# A nanobody against the ribonuclease VapC

Target, VapC from a Flavobacteriales bacterium: MSGESLVLDTNVALFLLRGDRSAADAIAGQRVVISFITYMELLSKPGMSRAETKAVTAFVNEWPMIELDARIMEEAIRLRKTYRLKIPDAIVAATALTQQIPLLTADGDFERIKDEVAVLMYEV

Starting nanobody (VHH): QVQLVESGGGLVQPGGSLRLSCAASRSSIRYSNVGWYRQAPGKERESVASHPYGGSPEYADSVKGRFTISRDNAKNTVYLQMNSLKPEDTAVYYCTTKGPFVDEESWGQGTQVTVSS

Backbone model:
């Protein structure tokens, strides 16, 4: 695990924020990037306390965020049609695809895209 | 649930130094607020130092300039460097962590620091 980049989905980011050791180990020595949708989902989580909001804000600002652009939108549309992904998952997958970066996830739905995207399954 | 184990306490003369360690297991402390509390006999537990995730360390007035909190995320460990120790610093020292989206603060069992001639 030699300083390569990983795209996280929202659930892995939440596991990290909750102190999950396996998630922390999975990103050790790696650079993390997050998709636009993960950024939005984390910051828009309802019912966050002031302390939780501060921690989430620090977390999302620690990593580069890949903005949603026309190329990612086009790939998300295609991936959703091809693999029947939910829209948020399609955006995450398209981000990983266009950046040529592996996706770290615990969500088995991403197994469907392994032909096009390097998917690293995080074991819970 | 994070498990915390303090070490490094002991008997030291006034003016001496100690370094407390707090090893965390079962959970990562990387995104947690961490801190040290102490409780002297017959007194209420008081905050000594805190190190919020994404923020700067904060200290009780009584220890500013003498104590330094730090963390090593790779070792999943929190430290308290205590210099220029005084008899008034005698207490059991407890490590704490509180992560975002975790309901309760976690505490270690404590380590005794005794500053005496």
């Amino acid at each position: 695990m030699s300083g390569e980049s990983l795209v996280l989905d929202t659930n892995v980011a939440l596991f990290l924020l909750r102190g999950d050791r396996s998630a922390a180990d999975a990103i050790a020595g790696q650079r993390v990037v997050i998709s636009f949708i993960t950024y939005m989902e984390l910051l828009s989580k309802p019912g966050m306390s002031r302390a939780e909001t501060k921690a989430v804000t620090a977390f999302v600002n620690e990593w580069p965020m890949i903005e949603l652009d026309a190329r990612i939108m086009e790939e998300a549309i295609r991936l959703r049609k091809t693999y029947r992904l939910k829209i948020p998952d399609a955006i995450v997958a398209a981000t990983a695809l266009t950046q040529q970066i592996p996706l770290l996830t615990a969500d088995g739905d991403f197994e469907r895209i392994k032909d096009e995207v390097a998917v690293l399954m995080y074991e819970v | 649930q994070v498990q915390l184990v303090e070490s490094g306490g002991g008997l030291v003369q006034p003016g001496g130094s100690l370094r407390l360690s707090c090893a965390a297991s079962r959970s990562s402390i990387r995104y947690s607020n961490v801190g040290w509390y102490r409780q002297a006999p017959g007194k209420e537990r008081e905050s000594v130092a805190s190190h919020p995730y994404g923020g700067s360390p904060e200290y009780a007035d009584s220890v500013k300039g003498r104590f330094t909190i730090s963390r090593d995320n790779a070792k999943n460990t929190v430290y308290l460097q205590m210099n220029s120790l005084k008899p008034e610093d005698t207490a059991v020292y407890y490590c704490t962590t509180k992560g975002p989206f975790v309901d309760e603060e976690s505490w270690g069992q404590g380590t005794q620091v005794t500053v005496s001639s």

Residues are numbered sequentially along each chain, without an antibody numbering scheme. All structures here are computed, and every gain or loss of binding is a prediction, not a measurement.

## The site

The nanobody covers a largely helical surface of VapC. Its CDR1 places Tyr31 against target Leu16, Leu17 and Phe59, while Arg30 forms a salt bridge with target Glu62. In CDR2, Tyr53 lies along target Ala55, Ala58 and Phe59 and also hydrogen-bonds to Glu62. The CDR3 residues Pro100, Phe101 and Val102 spread over target Leu17, Arg18 and Glu52.

Each step is compared with the reference, the best design so far, which is initially the starting nanobody.

## Across the CDR loops

In step 1, Y53H+V102Y is predicted to impair binding severely. The variant has no reliable docked structure, so its contacts cannot be read. Binder Tyr53 loses its large ring, and Val102, which rests on target Arg18, becomes much bulkier. Either mutation could be responsible.

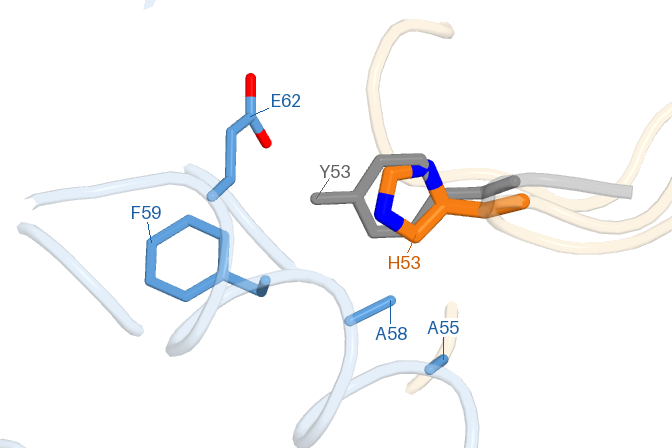
Y53H beside target Ala55, Ala58, Phe59 and Glu62, with the old side chain gray, the new one orange and target residues blue. The close-ups each come from a single predicted structure, whose polar contacts are dashed; the text follows the consensus of the predictions, so the two can differ.

Step 2, S27D, leaves predicted binding essentially unchanged and is not kept. Like the serine, binder Asp27 only grazes target Gly19 and Arg21, and its negative charge forms no salt bridge with the arginine. CDR3 loses some contact with target Glu52, at no evident net cost.

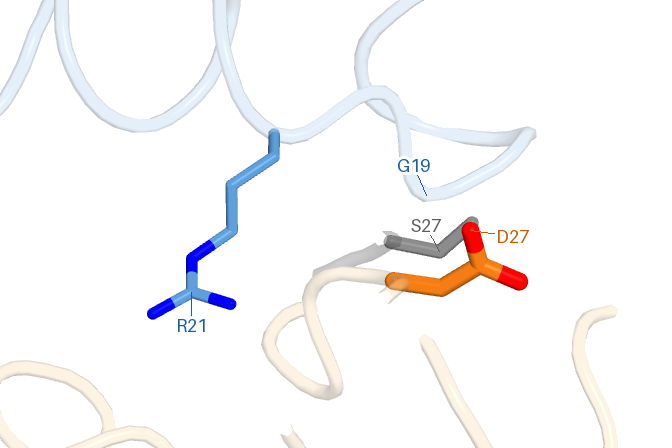
S27D near target Gly19 and Arg21.

Y31F, in step 3, outperforms the reference in silico and replaces it. Binder Phe31 keeps the tyrosine's contacts with target Leu16, Leu17 and Phe59 and adds Trp63, although Phe101 loses its backbone hydrogen bond to target Glu52. These ring contacts are hydrophobic, so removing the hydroxyl probably avoids the cost of burying a polar group.

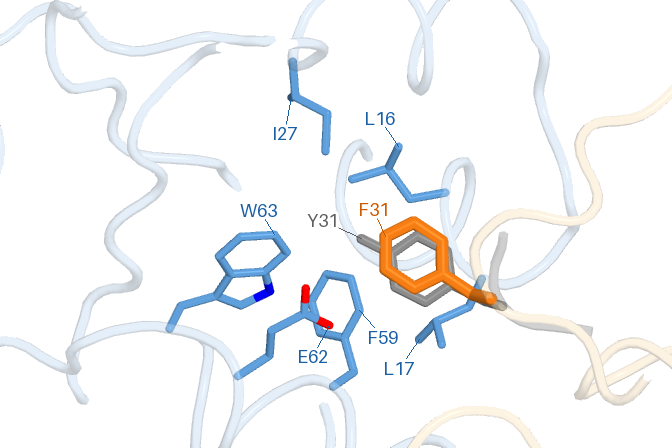
Y31F among target Leu16, Leu17, Ile27, Phe59, Glu62 and Trp63.

Step 4 combines F31R+Y53F and underperforms badly in silico. No dependable binding mode emerges. Arginine would bring a charge into the hydrophobic patch occupied by binder Phe31, and Phe53 lacks the hydroxyl that reaches target Glu62. This step cannot separate the two effects.

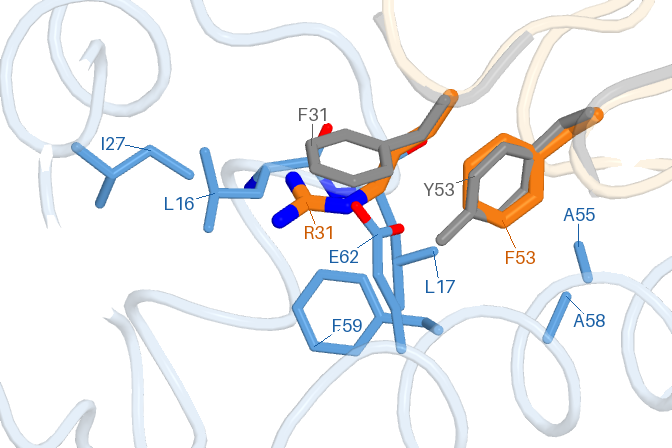
F31R+Y53F laid onto the earlier pose, near target Leu16, Leu17, Phe59 and Glu62.

## The CDR2 ring beside Glu62

Y53H alone, in step 5, is predicted to impair binding greatly. Binder His53 still hydrogen-bonds to target Glu62 but no longer lies against Ala55, Ala58 and Phe59, and Phe31 slips off target Leu17. The smaller, more polar ring apparently cannot cover this stretch of helix. That could be enough to account for step 1, leaving V102Y unjudged.

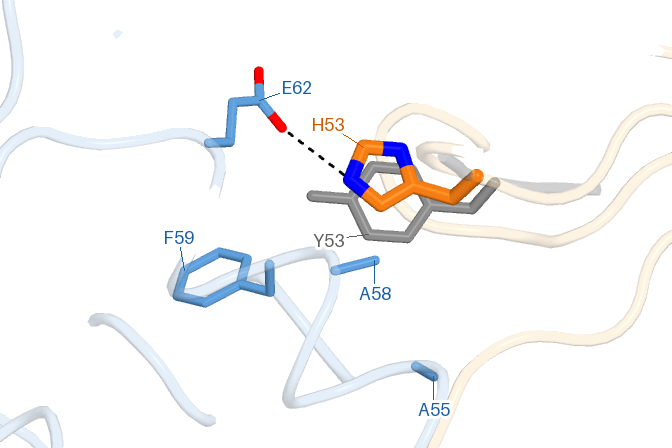
Y53H with target Ala55, Ala58, Phe59 and Glu62.

In step 6, Y53F also underperforms in silico, though less severely. Binder Phe53 stays against target Ala58 and Phe59 but gives up Ala55 and the hydrogen bond to Glu62. Together, the two replacements suggest that tyrosine does two jobs, with its ring covering the helix and its hydroxyl engaging the carboxylate. The reference keeps Tyr53.

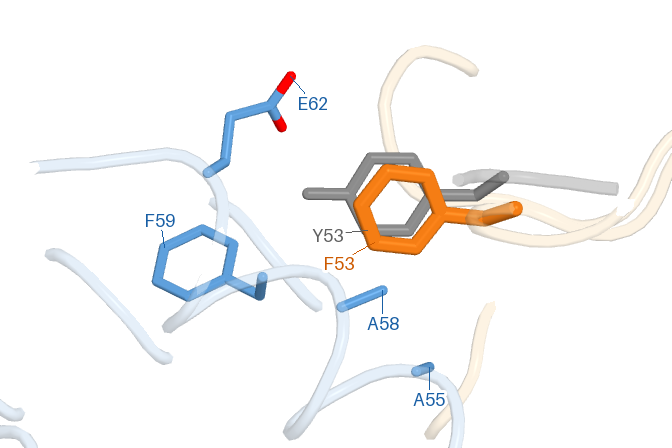
Y53F with target Ala55, Ala58, Phe59 and Glu62.

## The CDR3 tip and the CDR2 turn

Step 7, S28Y+F101H, is predicted to impair binding sharply. The model cannot place this variant with confidence. In the reference, binder Ser28 sits close to target Gly19 and Arg21, where a tyrosine may not fit. Phe101 touches target Leu17, Lys45, Met48, Glu52 and Val56, a partly greasy surface that may suit histidine poorly. Neither mutation is isolated.

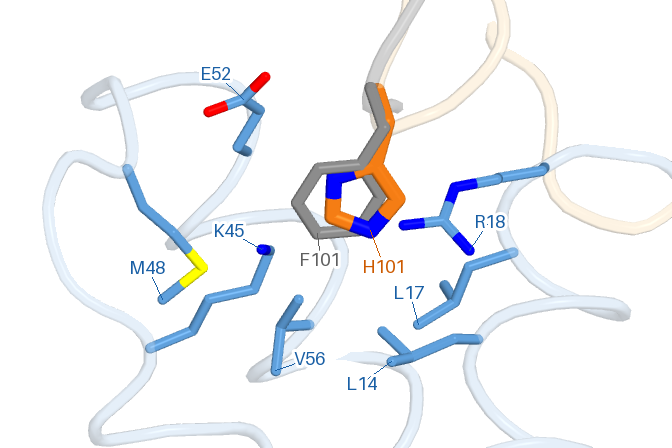
F101H laid onto the earlier pose, near target Leu17, Lys45, Met48, Glu52 and Val56.

With F101M, step 8 underperforms the reference by a wide margin in silico. Binder Met101 retains target Leu17 and Lys45 and picks up Arg18, but leaves Met48, Glu52 and Val56. Phe31 again loses target Leu17. Hydrophobicity alone seems insufficient here, and a flexible, unbranched chain may hold the loop less firmly.

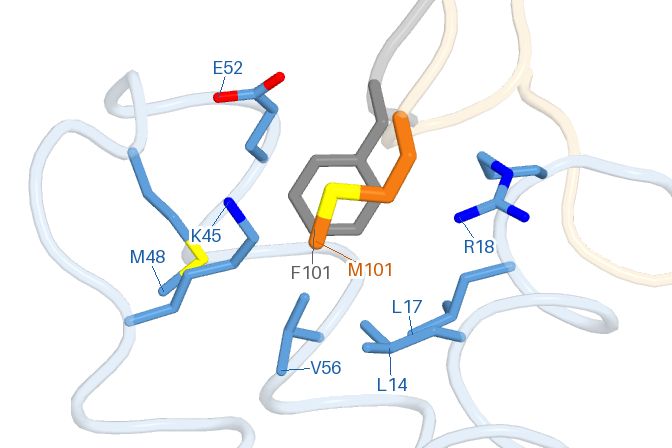
F101M among target Leu17, Arg18, Lys45, Met48, Glu52 and Val56.

A large predicted impairment of binding follows G54E in step 9. Binder Gly54 only brushes target Ala58, and the variant yields no trustworthy complex. There may be little room for a side chain, or the turn may need a backbone conformation that glycine adopts most easily.

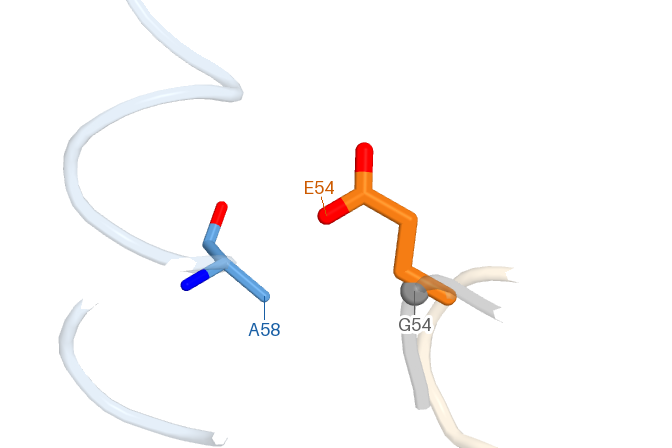
G54E laid onto the earlier pose, beside target Ala58.

Step 10, P100V+F101L, is predicted to improve binding and becomes the reference. Both new binder residues form backbone-to-backbone hydrogen bonds with target Leu17. Val100 keeps the proline's packing against target Leu17 and Ala55, while Leu101 touches Leu17, Lys45 and Glu52 but not Met48 or Val56. Unlike proline, valine has a backbone NH to donate, which may help the loop settle, although neither mutation can be credited alone.

The rest of the interface shifts too. The backbones of binder Ala24 and Ser25 gain hydrogen bonds to target Arg21, and Val102 meets target Arg18. Binder Ser28 stops packing against target Gly19, and Phe31 trades target Leu17 for Ile27.

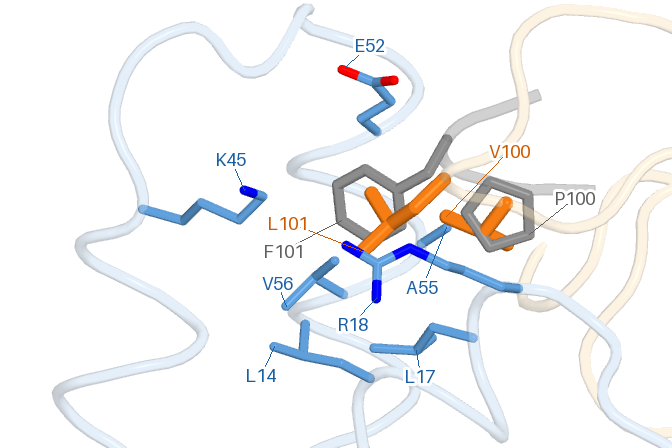
P100V+F101L near target Leu17, Arg18, Lys45, Glu52 and Ala55.

## The hydrophobic patch and the Leu17 backbone

F31I, in step 11, underperforms heavily in silico. Binder Ile31 touches target Leu16, Leu17 and Phe59 but loses Ile27 and Trp63, and a new contact between binder Asn76 and target Arg21 does not compensate. A short, branched side chain probably cannot span the patch as a flat ring does.

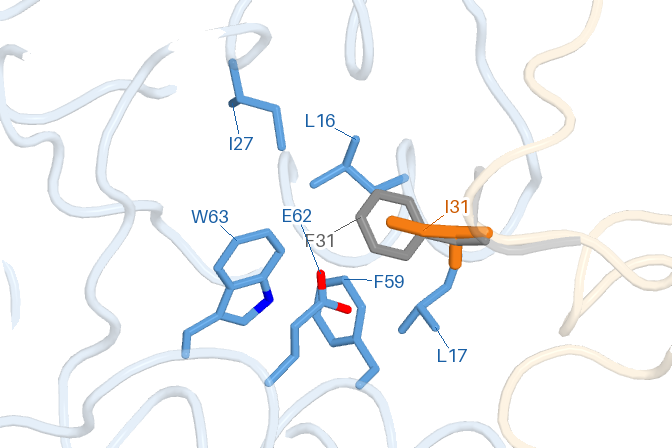
F31I among target Leu16, Leu17, Ile27, Phe59 and Trp63.

The reversion F31Y in step 12 is predicted to impair binding, though by less than isoleucine. Binder Tyr31 holds on to target Leu16, Phe59 and Trp63 but not Ile27. This agrees with step 3: even with a changed CDR3, the patch appears to prefer a ring without a hydroxyl.

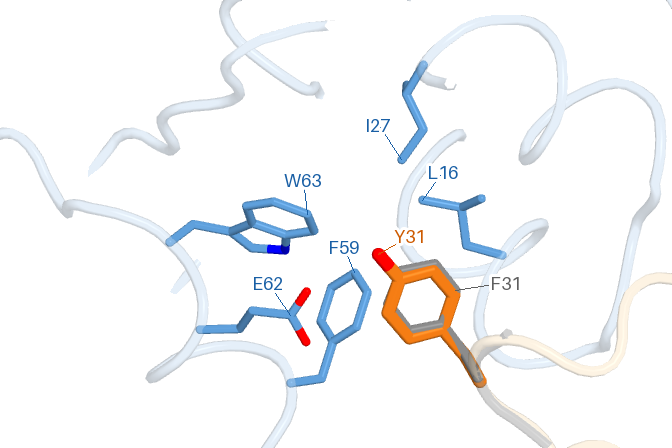
F31Y among target Leu16, Ile27, Phe59, Glu62 and Trp63.

In step 13, G99M+L101K strongly underperforms the reference in silico. Binder Met99 gains packing against target Arg18 and Gly19. Lys101 forms a salt bridge with target Glu52, but it also approaches the like-charged Lys45 and loses the backbone hydrogen bond to Leu17. Binder Ala24 and Ser25 let go of target Arg21. These losses may outweigh the new salt bridge, but the share of each mutation is unknown.

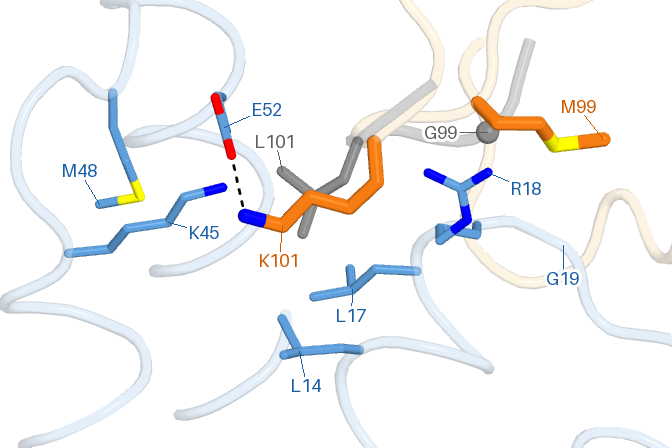
G99M+L101K near target Leu17, Arg18, Gly19, Lys45 and Glu52.

Step 14 introduces F31K, which is predicted to impair binding drastically. As with the variant carrying Arg31, no credible docked arrangement results. Burying a charged amine among target Leu16, Ile27, Phe59 and Trp63 is likely to be costly.

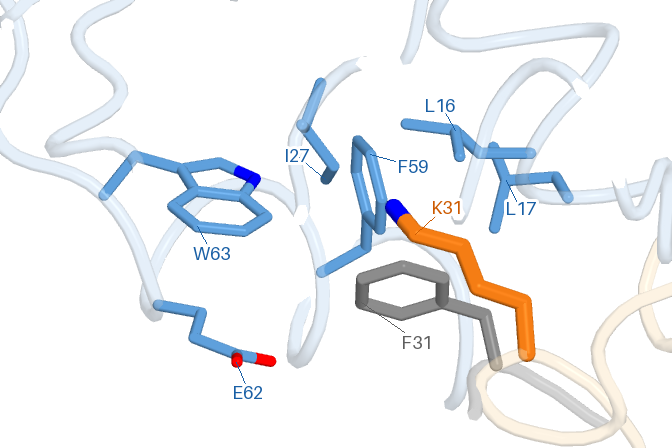
F31K laid onto the earlier pose, among target Leu16, Ile27, Phe59 and Trp63.

## The rim around Glu62 and Arg21

R30N, in step 15, underperforms in silico. Binder Arg30 forms a salt bridge with target Glu62, whereas the shorter, neutral asparagine merely skims target Ala24. The hydrogen bonds from binder Ala24 to target Arg21 and from binder Leu101 to target Leu17 also disappear, suggesting that the salt bridge steadies the wider interface.

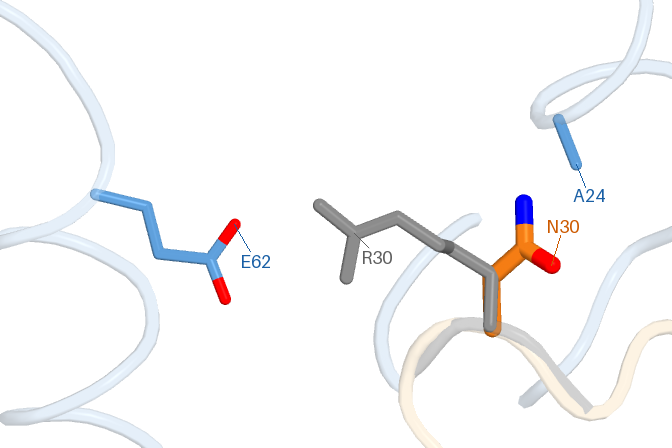
R30N near target Ala24 and Glu62.

For G54L in step 16, the prediction is greatly impaired binding. Binder Leu54 does make contacts, with target Lys54 and Ala58, but its neighbor Tyr53 comes off Ala58. Since both a charged and a hydrophobic replacement fare badly, space or backbone shape is a likelier explanation than polarity.

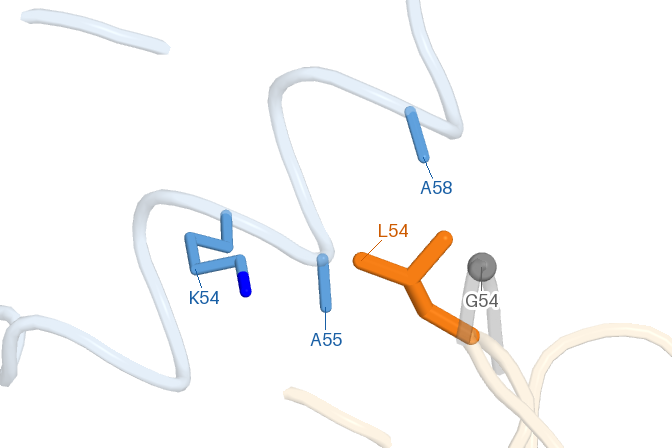
G54L beside target Lys54, Ala55 and Ala58.

Step 17, G99P, outperforms the reference in silico and is carried forward. Binder Gly99 makes only glancing contact with target Leu17, Arg18 and Gly19, whereas Pro99 rests against Arg18 and Gly19. Binder Phe31 regains target Leu17 and Asn76 meets target Arg21, although binder Asp103 moves near the like-charged target Glu52. Met99 touches the same residues in step 13, so proline's benefit may also come from stiffening CDR3 in a suitable shape.

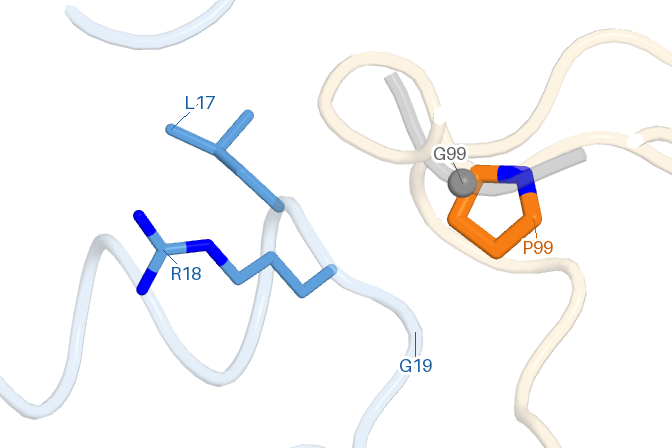
G99P beside target Leu17, Arg18 and Gly19.

In step 18, R26F is predicted to impair binding substantially. Either side chain at binder position 26 has only marginal contact with target Arg21, so direct contacts do not explain the result. Binder Ala24 and Asn76 both lose their hold on Arg21, which may reflect a shift at the base of CDR1.

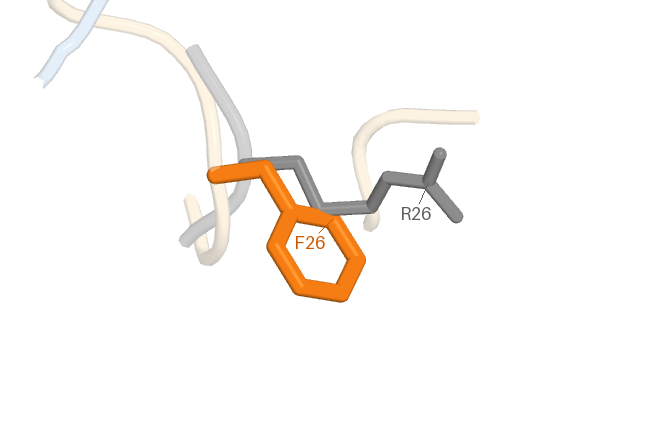
R26F, with no target residue close enough to be drawn.

## The resulting design

The best design comes from step 17 and carries Y31F+G99P+P100V+F101L. It far outperforms the starting nanobody in silico, and its interface is modelled with confidence.

Final nanobody: QVQLVESGGGLVQPGGSLRLSCAASRSSIRFSNVGWYRQAPGKERESVASHPYGGSPEYADSVKGRFTISRDNAKNTVYLQMNSLKPEDTAVYYCTTKPVLVDEESWGQGTQVTVSS

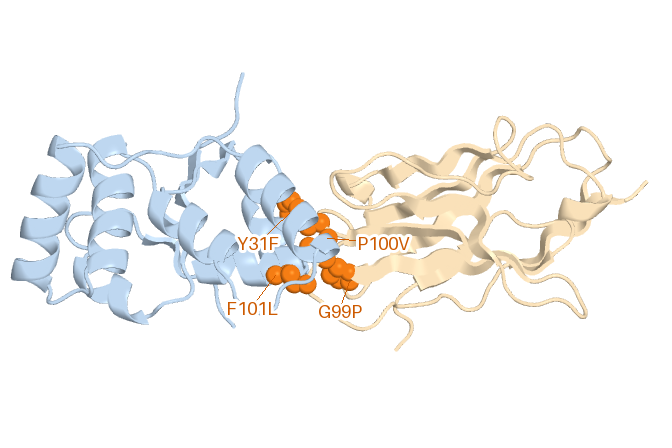
The final complex, with the target pale blue, the binder pale orange and the changed side chains as orange spheres.

## What VapC wants from a binder

The predictions favor phenylalanine at binder position 31, spanning target Leu16, Leu17, Ile27, Phe59 and Trp63. Position 53 does best with tyrosine, which covers the helix and hydrogen-bonds to target Glu62, alongside a salt bridge from binder Arg30 to the same residue. In CDR3, they favor Pro99 against target Arg18 and Gly19, followed by Val100 and Leu101 together, packing and pairing their backbones with target Leu17.

They disfavor a charge, a hydroxyl or a short branched chain at binder position 31, a smaller or hydroxyl-free ring at 53, and methionine at 101 beside Pro100. Binder Gly54 and Arg26 are best left in place despite their slight contact with VapC. A new contact or salt bridge is no guarantee of better predicted binding, especially when it comes at the expense of packing or backbone hydrogen bonds elsewhere.